# Changes to a minibinder for ribosomal protein L5

The target is 50S ribosomal protein L5 from Striga asiatica.

Target sequence: MARRIIRGLQPEYDPLLEPTLFTIEFLHGGLMLHIPVKDYRGGYLDYFDGVDGEMFGLIELKDFIEQLGYNSDHVNAWHVHGISLQDGSHIIDSDQLAYKVMNLIPENRIVRIVLEHVHHGDNYSNLEPEL

Starting binder: GISYDEVIAILKRVAMTEAERARLAELDARIGSLSEEDFAEFRRLMRKRRVQRTLERLAAILRAQ

The two are predicted to dock like this:
């Protein structure tokens, strides 16, 4: 499994030979709103291909977040399985929830995860004054 | 090759029962807070469902031929 470098080239996964493989679409670097409804403003899309849902856990998720350039301790990951964050999403804060992602793989094999940055100072351009 | 009839025979042996589907749904509703034993059961039932779904896809392909 690897971070996608060429953004227009999505892998196709064989439904018989590769039934547990999927792509994660990360929306990250933006602002997550909780009020009046859950929504995500701005940010960037990045993709990780060839992810095996049978082997997917918190360690793997945190590794992907670190590859995107974040401290994984300062990020909450939300799996978006509905039409929108508000329609259907859940925070991935355990191996059990990370494993559940396999139960919700859509037919197009793209799993959407949004990154909520809970220590926004770490997301600035980089030098924050100490308080 | 495997034939459609052979796949159907296998599917009848390995398909999830109604009780197993209900148990999987109950475990799924508690995901995040399952005991280690219950999470192991969840993983086993998820694997059974994947095998069944894979065989169902294969049967559909063979029937279309």
């Amino acid at each position: 499994m690897a971070r996608r470098i060429i953004r227009g080239l999505q892998p196709e996964y064989d439904p018989l030979l590769e039934p547990t493989l999927f792509t994660i679409e990360f929306l990250h670097g933006g602002l997550m709103l909780h009020i009046p409804v859950k929504d995500y403003r701005g940010g960037y899309l990045d993709y990780f291909d060839g992810v095996d849902g049978e082997m997917f856990g918190l360690i793997e998720l945190k590794d992907f977040i670190e590859q995107l350039g974040y401290n994984s301790d300062h990020v909450n990951a939300w799996h978006v399985h509905g039409i929108s964050l508000q329609d259907g999403s859940h925070i991935i804060d355990s191996d059990q929830l990370a494993y559940k992602v396999m139960n919700l793989i859509p037919e197009n094999r793209i799993v959407r995860i949004v990154l909520e940055h809970v220590h926004h100072g770490d997301n600035y351009s980089n030098l924050e004054p100490e308080l | 090759g495997i034939s459609y009839d052979e796949v159907i025979a296998i599917l009848k042996r390995v398909a999830m029962t109604e009780a197993e589907r209900a148990r999987l749904a109950e475990l799924d509703a508690r995901i995040g807070s399952l005991s280690e034993e219950d999470f192991a059961e969840f993983r086993r039932l998820m694997r059974k469902r994947r095998v069944q779904r894979t065989l169902e896809r294969l049967a559909a392909i063979l029937r279309a031929q």

Every structure and outcome here is predicted by computer, and no binding has been measured.

## Step 1: F42Y

Binder F42, in helix 3, rests against target Y99. Does F42Y push predicted affinity up or down?

Up, and this design becomes the parent. Y42 keeps the Y99 contact and adds a hydroxyl, which may suit the nearby polar groups.

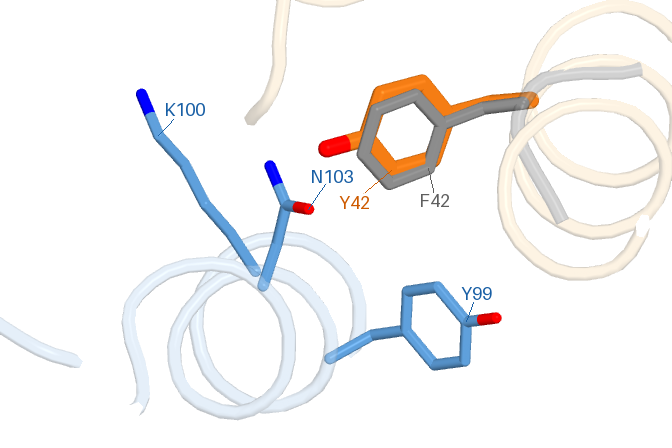
F42Y beside target Y99, K100 and N103, with the old side chain gray, the new one orange and target residues blue, as in all close-ups. Each close-up shows one of several predicted models, with close polar atoms joined by dashes; the text goes by what most predictions agree on, which may be fewer bonds.

## Step 2: L34F

Binder loop residue L34 touches target Q96 and makes a backbone hydrogen bond to it. Would skipping L34F mean missing a better binder?

No, predicted binding falls sharply, and the parent stays. No reliable complex emerges, perhaps because the ring crowds the loop.

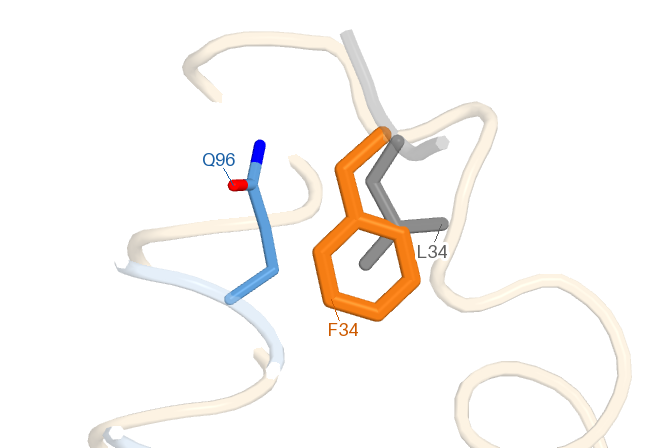
L34F with target Q96.

## Step 3: M46R

Binder M46, in helix 3, lies against target Y99 and N103. Would M46R strengthen the grip?

No, modelled binding stays roughly level, so the parent stands. The binder shifts, and R46 pairs with target E54 and hydrogen-bonds to the G53 and Y99 backbones. Losses elsewhere, including binder D28's salt bridge to target K100, may cancel these gains.

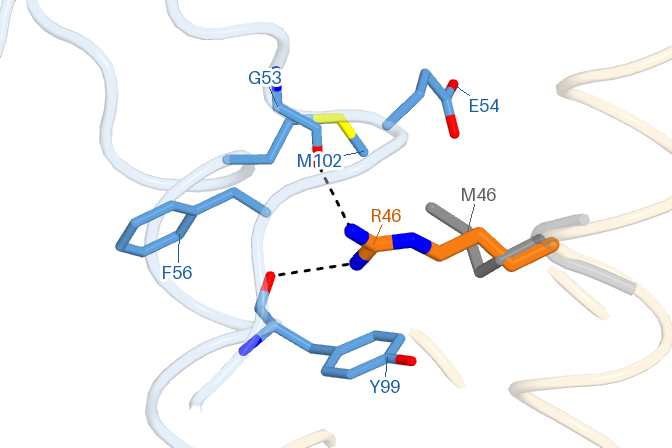
M46R near target G53, E54 and Y99, with the old binder overlaid on the new pose.

## Step 4: L34Y

Binder L34 meets target Q96 from the loop. Which way does L34Y move expected affinity?

Far down, and the change is discarded. As with phenylalanine, no dependable pose is found, suggesting that a hydroxyl cannot make a ring fit here.

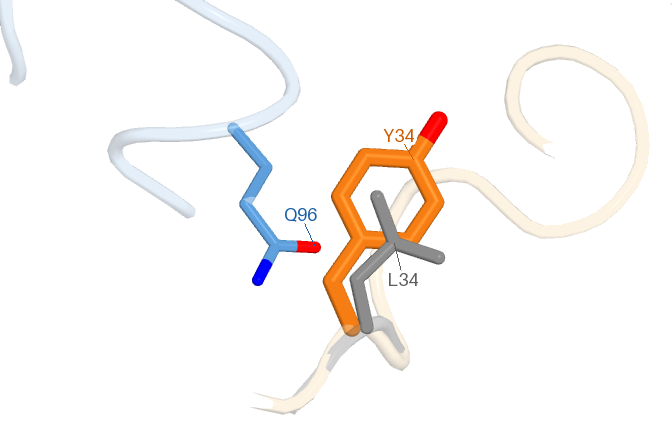
L34Y with target Q96.

## Step 5: F39M

Binder F39, in helix 3, nestles against target Q96 and Y99. Would leaving out F39M forfeit a better binder?

No, predicted binding drops steeply, so F39 stays. The model cannot place the binder with confidence. Methionine is hydrophobic, but probably too flexible and narrow to replace a flat ring.

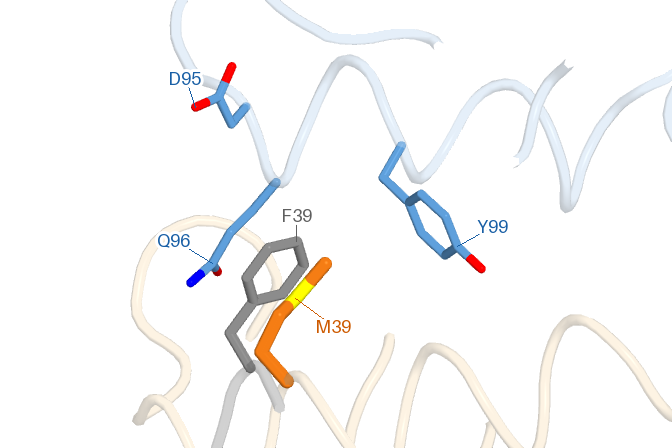
F39M near target D95, Q96 and Y99.

## Step 6: M46V

Binder M46 spans target Y99 and N103. Would M46V tighten the hold?

Yes, predicted binding improves, giving a new parent. V46 still touches Y99, while binder D28 and Y42 gain hydrogen bonds to target N103, and binder R57 pairs with target E107. The shorter side chain may let its neighbours settle closer.

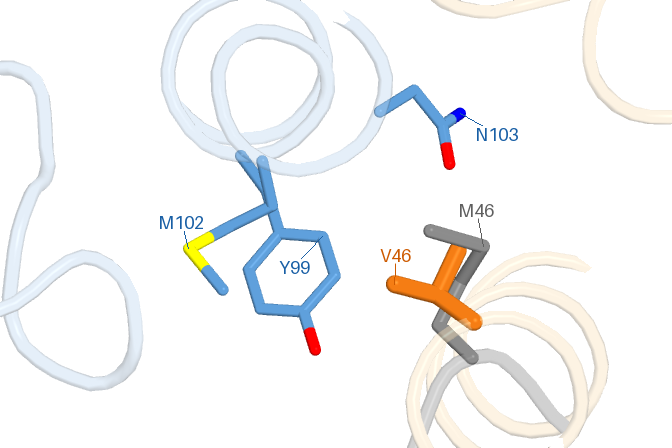
M46V near target Y99, M102 and N103.

## Step 7: Y42L

Binder Y42 now leans on target Y99 and hydrogen-bonds to N103. Does Y42L raise or lower computed affinity?

It lowers it greatly, and Y42 is retained. L42 makes no lasting contact, and the salt bridges to target K100 and E107 disappear. An aromatic ring seems necessary to reach Y99.

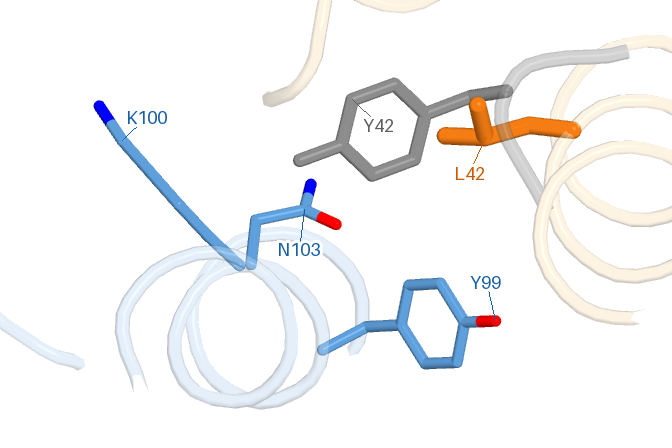
Y42L near target Y99, K100 and N103.

## Step 8: T54V

Binder T54, in helix 3, touches target loop residue L16. Would passing over T54V cost us a better binder?

No, it is predicted to bind about equally, and the parent is unchanged. V54 touches target L16 and P19. Valine and threonine have similar shapes, which may be what matters here.

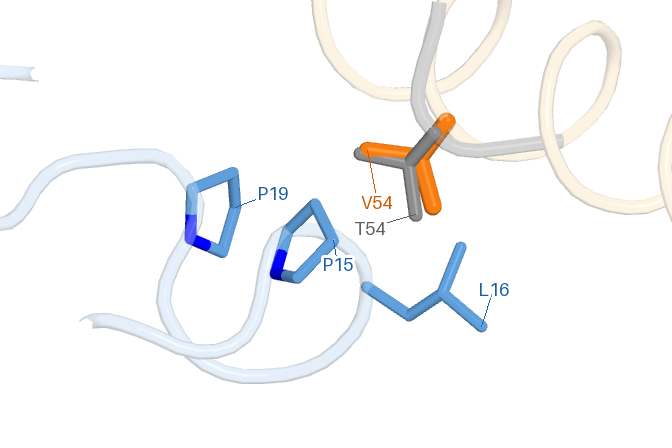
T54V near target P15, L16 and P19.

## Step 9: F39Q

Binder F39 covers target Q96 and Y99. Would F39Q strengthen binding?

No, it is predicted to weaken it severely and is dropped. No trustworthy pose remains. Glutamine, like methionine, lacks the broad aromatic face that this spot appears to need.

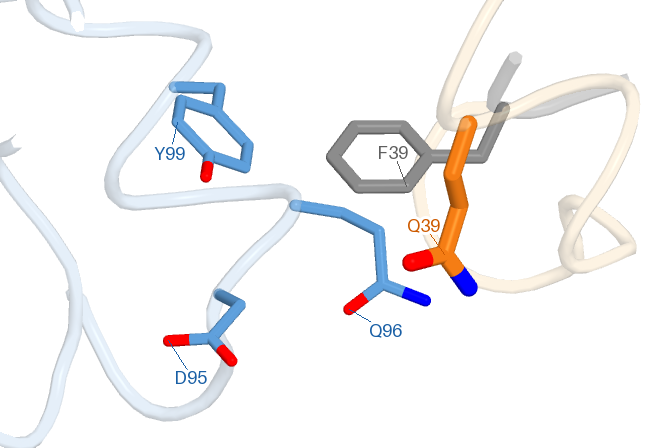
F39Q near target D95, Q96 and Y99.

## Step 10: L34H

Binder L34 touches target Q96 and bonds to it through the backbone. Does L34H send expected affinity up or down?

Sharply down, so L34 stays. H34 keeps both interactions, but binder D28 loses its salt bridge to target K100. That hardly explains so large a fall, though every ring tried here may fit the loop poorly.

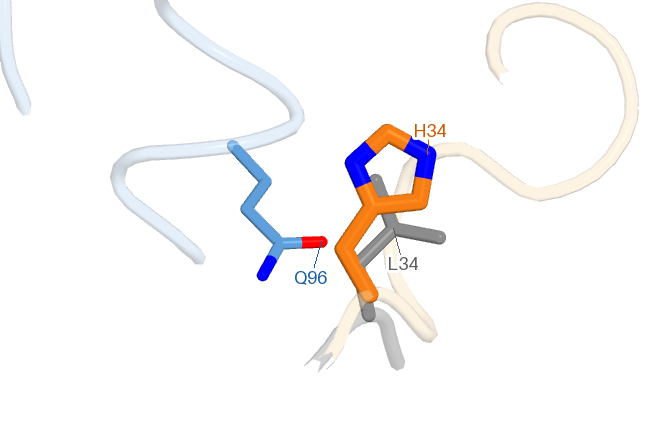
L34H with target Q96.

## Step 11: R43V

Binder R43, in helix 3, lies along target Y99. Would omitting R43V mean overlooking a better binder?

No, modelled binding is much poorer, and the parent stands. The complex has no reliable arrangement. Valine is probably too short to cover the ring as arginine does.

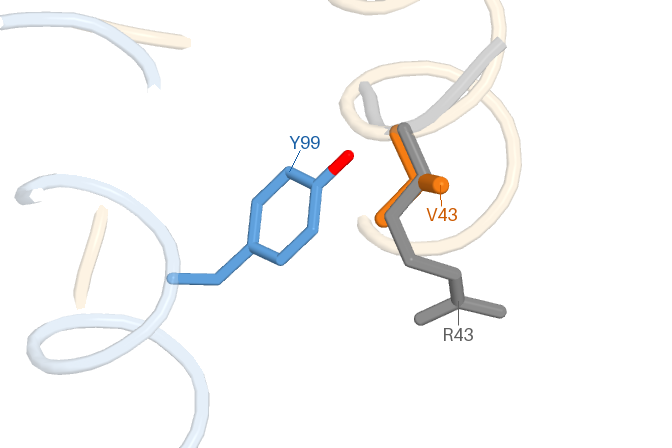
R43V with target Y99.

## Step 12: I31N

Binder loop residue I31 sits against target Q96 and K100. Would I31N firm up the grip?

No, the predicted grip is far weaker, so I31 remains. N31 touches the same residues, and binder V46 and R49 even gain contacts with target N103. The contacts do not explain the decline; lost hydrophobic burial might.

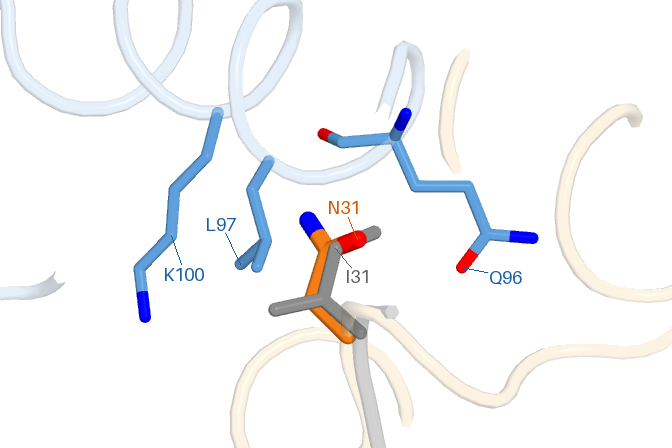
I31N near target Q96, L97 and K100.

## Step 13: D28Q

Binder D28, in helix 2, forms a salt bridge with target K100 and a hydrogen bond with N103. Where does D28Q take predicted affinity?

Down, and the change is set aside. Q28 bonds to N103 but has no charge to pair with K100, a likely cause. The binder also shifts, separating its Y42 from target N103 and its V46 from target Y99.

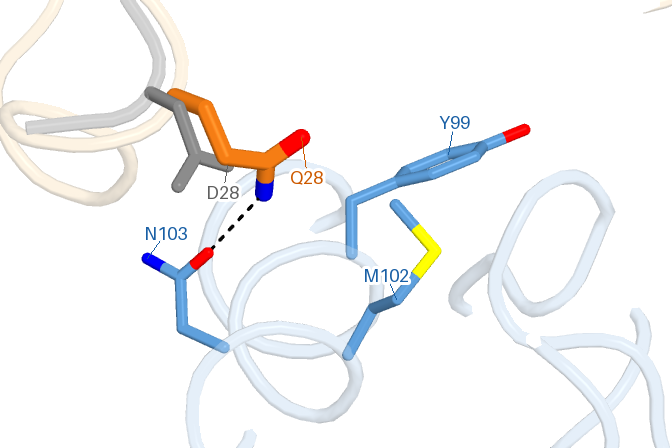
D28Q near target Y99, M102 and N103, with the old binder overlaid on the new pose.

## Step 14: R50A

Binder R50, in helix 3, touches target P19 and T20 and pairs with E54. Would skipping R50A sacrifice a better binder?

No, computed binding is about the same, and the parent is kept. A50 only grazes P19 and T20. New contacts, including binder V46 with target M102, may compensate, so the salt bridge looks dispensable.

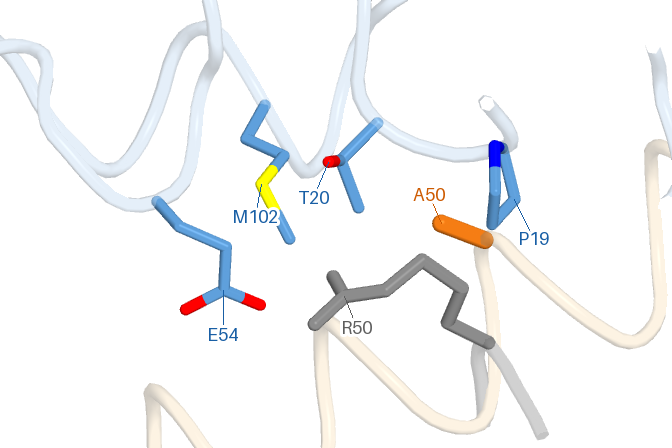
R50A near target P19, T20, E54 and M102.

## Step 15: R57G

Binder R57, in helix 3, touches target P15 and pairs with E107. Would R57G strengthen the hold?

No, predicted binding weakens, so R57 stays. G57 has no persistent contact with the target. Losing the side chain probably accounts for this, and glycine may also loosen the helix.

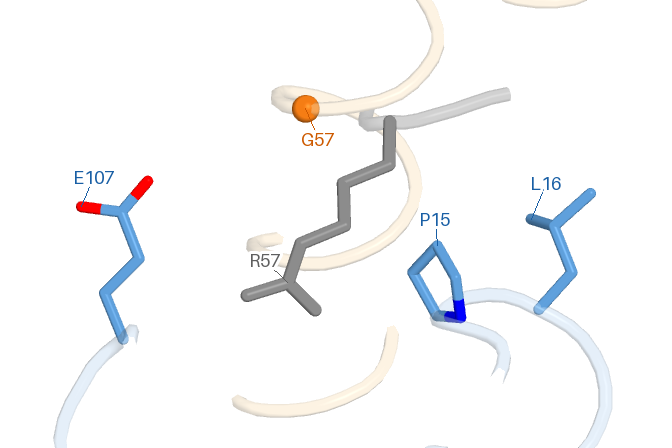
R57G near target P15, L16 and E107.

## Step 16: R49I

Binder R49, in helix 3, hydrogen-bonds to target N103. Does R49I move modelled affinity up or down?

Up, and this design becomes the parent. I49 merely brushes N103, so the benefit is probably indirect. Binder I2 reaches target L16, V46 reaches M102, and R43 gains a backbone hydrogen bond to Y99. Meanwhile the binder's Y42 loses target N103 and its R50 loses target E54. Similar gains accompanied R50A without helping, so the explanation is incomplete.

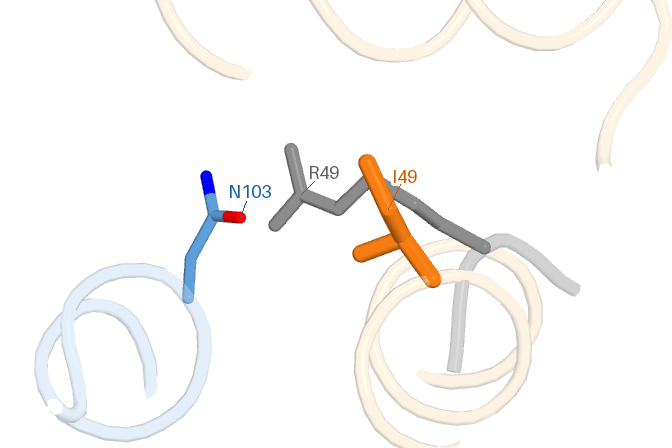
R49I with target N103.

## Step 17: R50D

Binder R50 now touches target P19, T20 and I105, bonds to the P19 and I105 backbones, and lies near the like-charged R109. Would leaving out R50D mean missing a better binder?

No, predicted binding declines, and the parent stands. D50 touches only target M102, and binder R43, R53 and T54 lose hydrogen bonds to the target. Since alanine was tolerated in the previous parent, a charge against hydrophobic M102 may hurt more than shortening does.

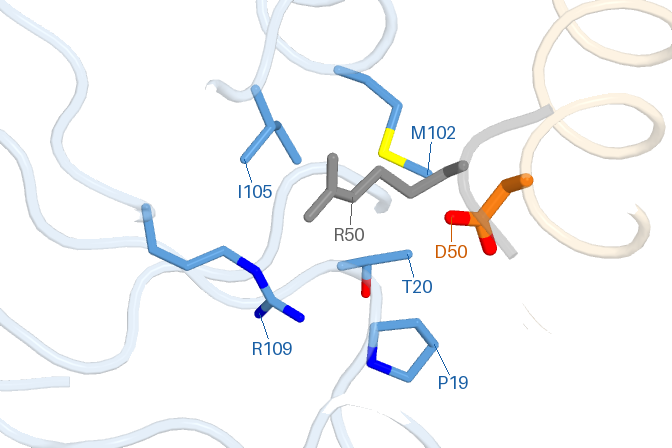
R50D near target P19, T20, M102, I105 and R109.

## The resulting design

The best design carries F42Y, M46V and R49I. It is predicted to bind far better than the starting binder, with a confidently modelled interface.

Final binder: GISYDEVIAILKRVAMTEAERARLAELDARIGSLSEEDFAEYRRLVRKIRVQRTLERLAAILRAQ

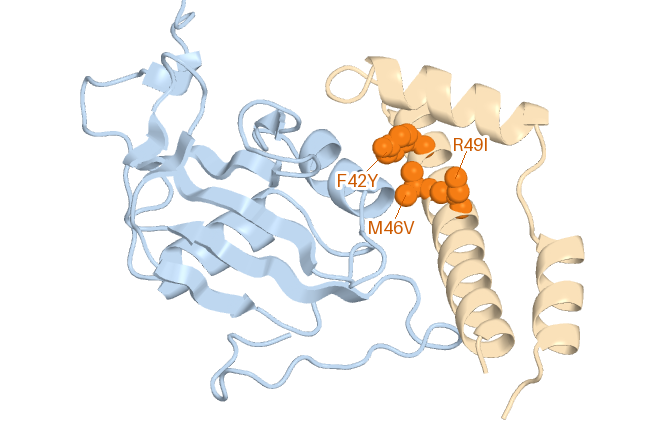
The final complex, with the target pale blue, the binder pale orange and side chains that differ from the start as orange spheres.

## What this target wants

The predictions favor close packing on the target helix bearing Q96, Y99, K100 and N103. Around its Y99, the binder does best with phenylalanine at 39, an aromatic at 42 (preferably tyrosine), a long arginine at 43 and a compact valine at 46. The binder loop, whose backbone bonds to target Q96, needs aliphatic I31 and L34.

Beyond this core, the predictions favor an acid at binder position 28 facing target K100, arginine at 57 near target E107, and isoleucine over arginine at 49. Binder positions 50 and 54 are more forgiving, accepting alanine and valine respectively.

The changes to avoid, by these predictions, are rings at binder position 34, removal of the rings at 39 or 42, valine at 43, amides at 28 or 31, aspartate at 50 and glycine at 57.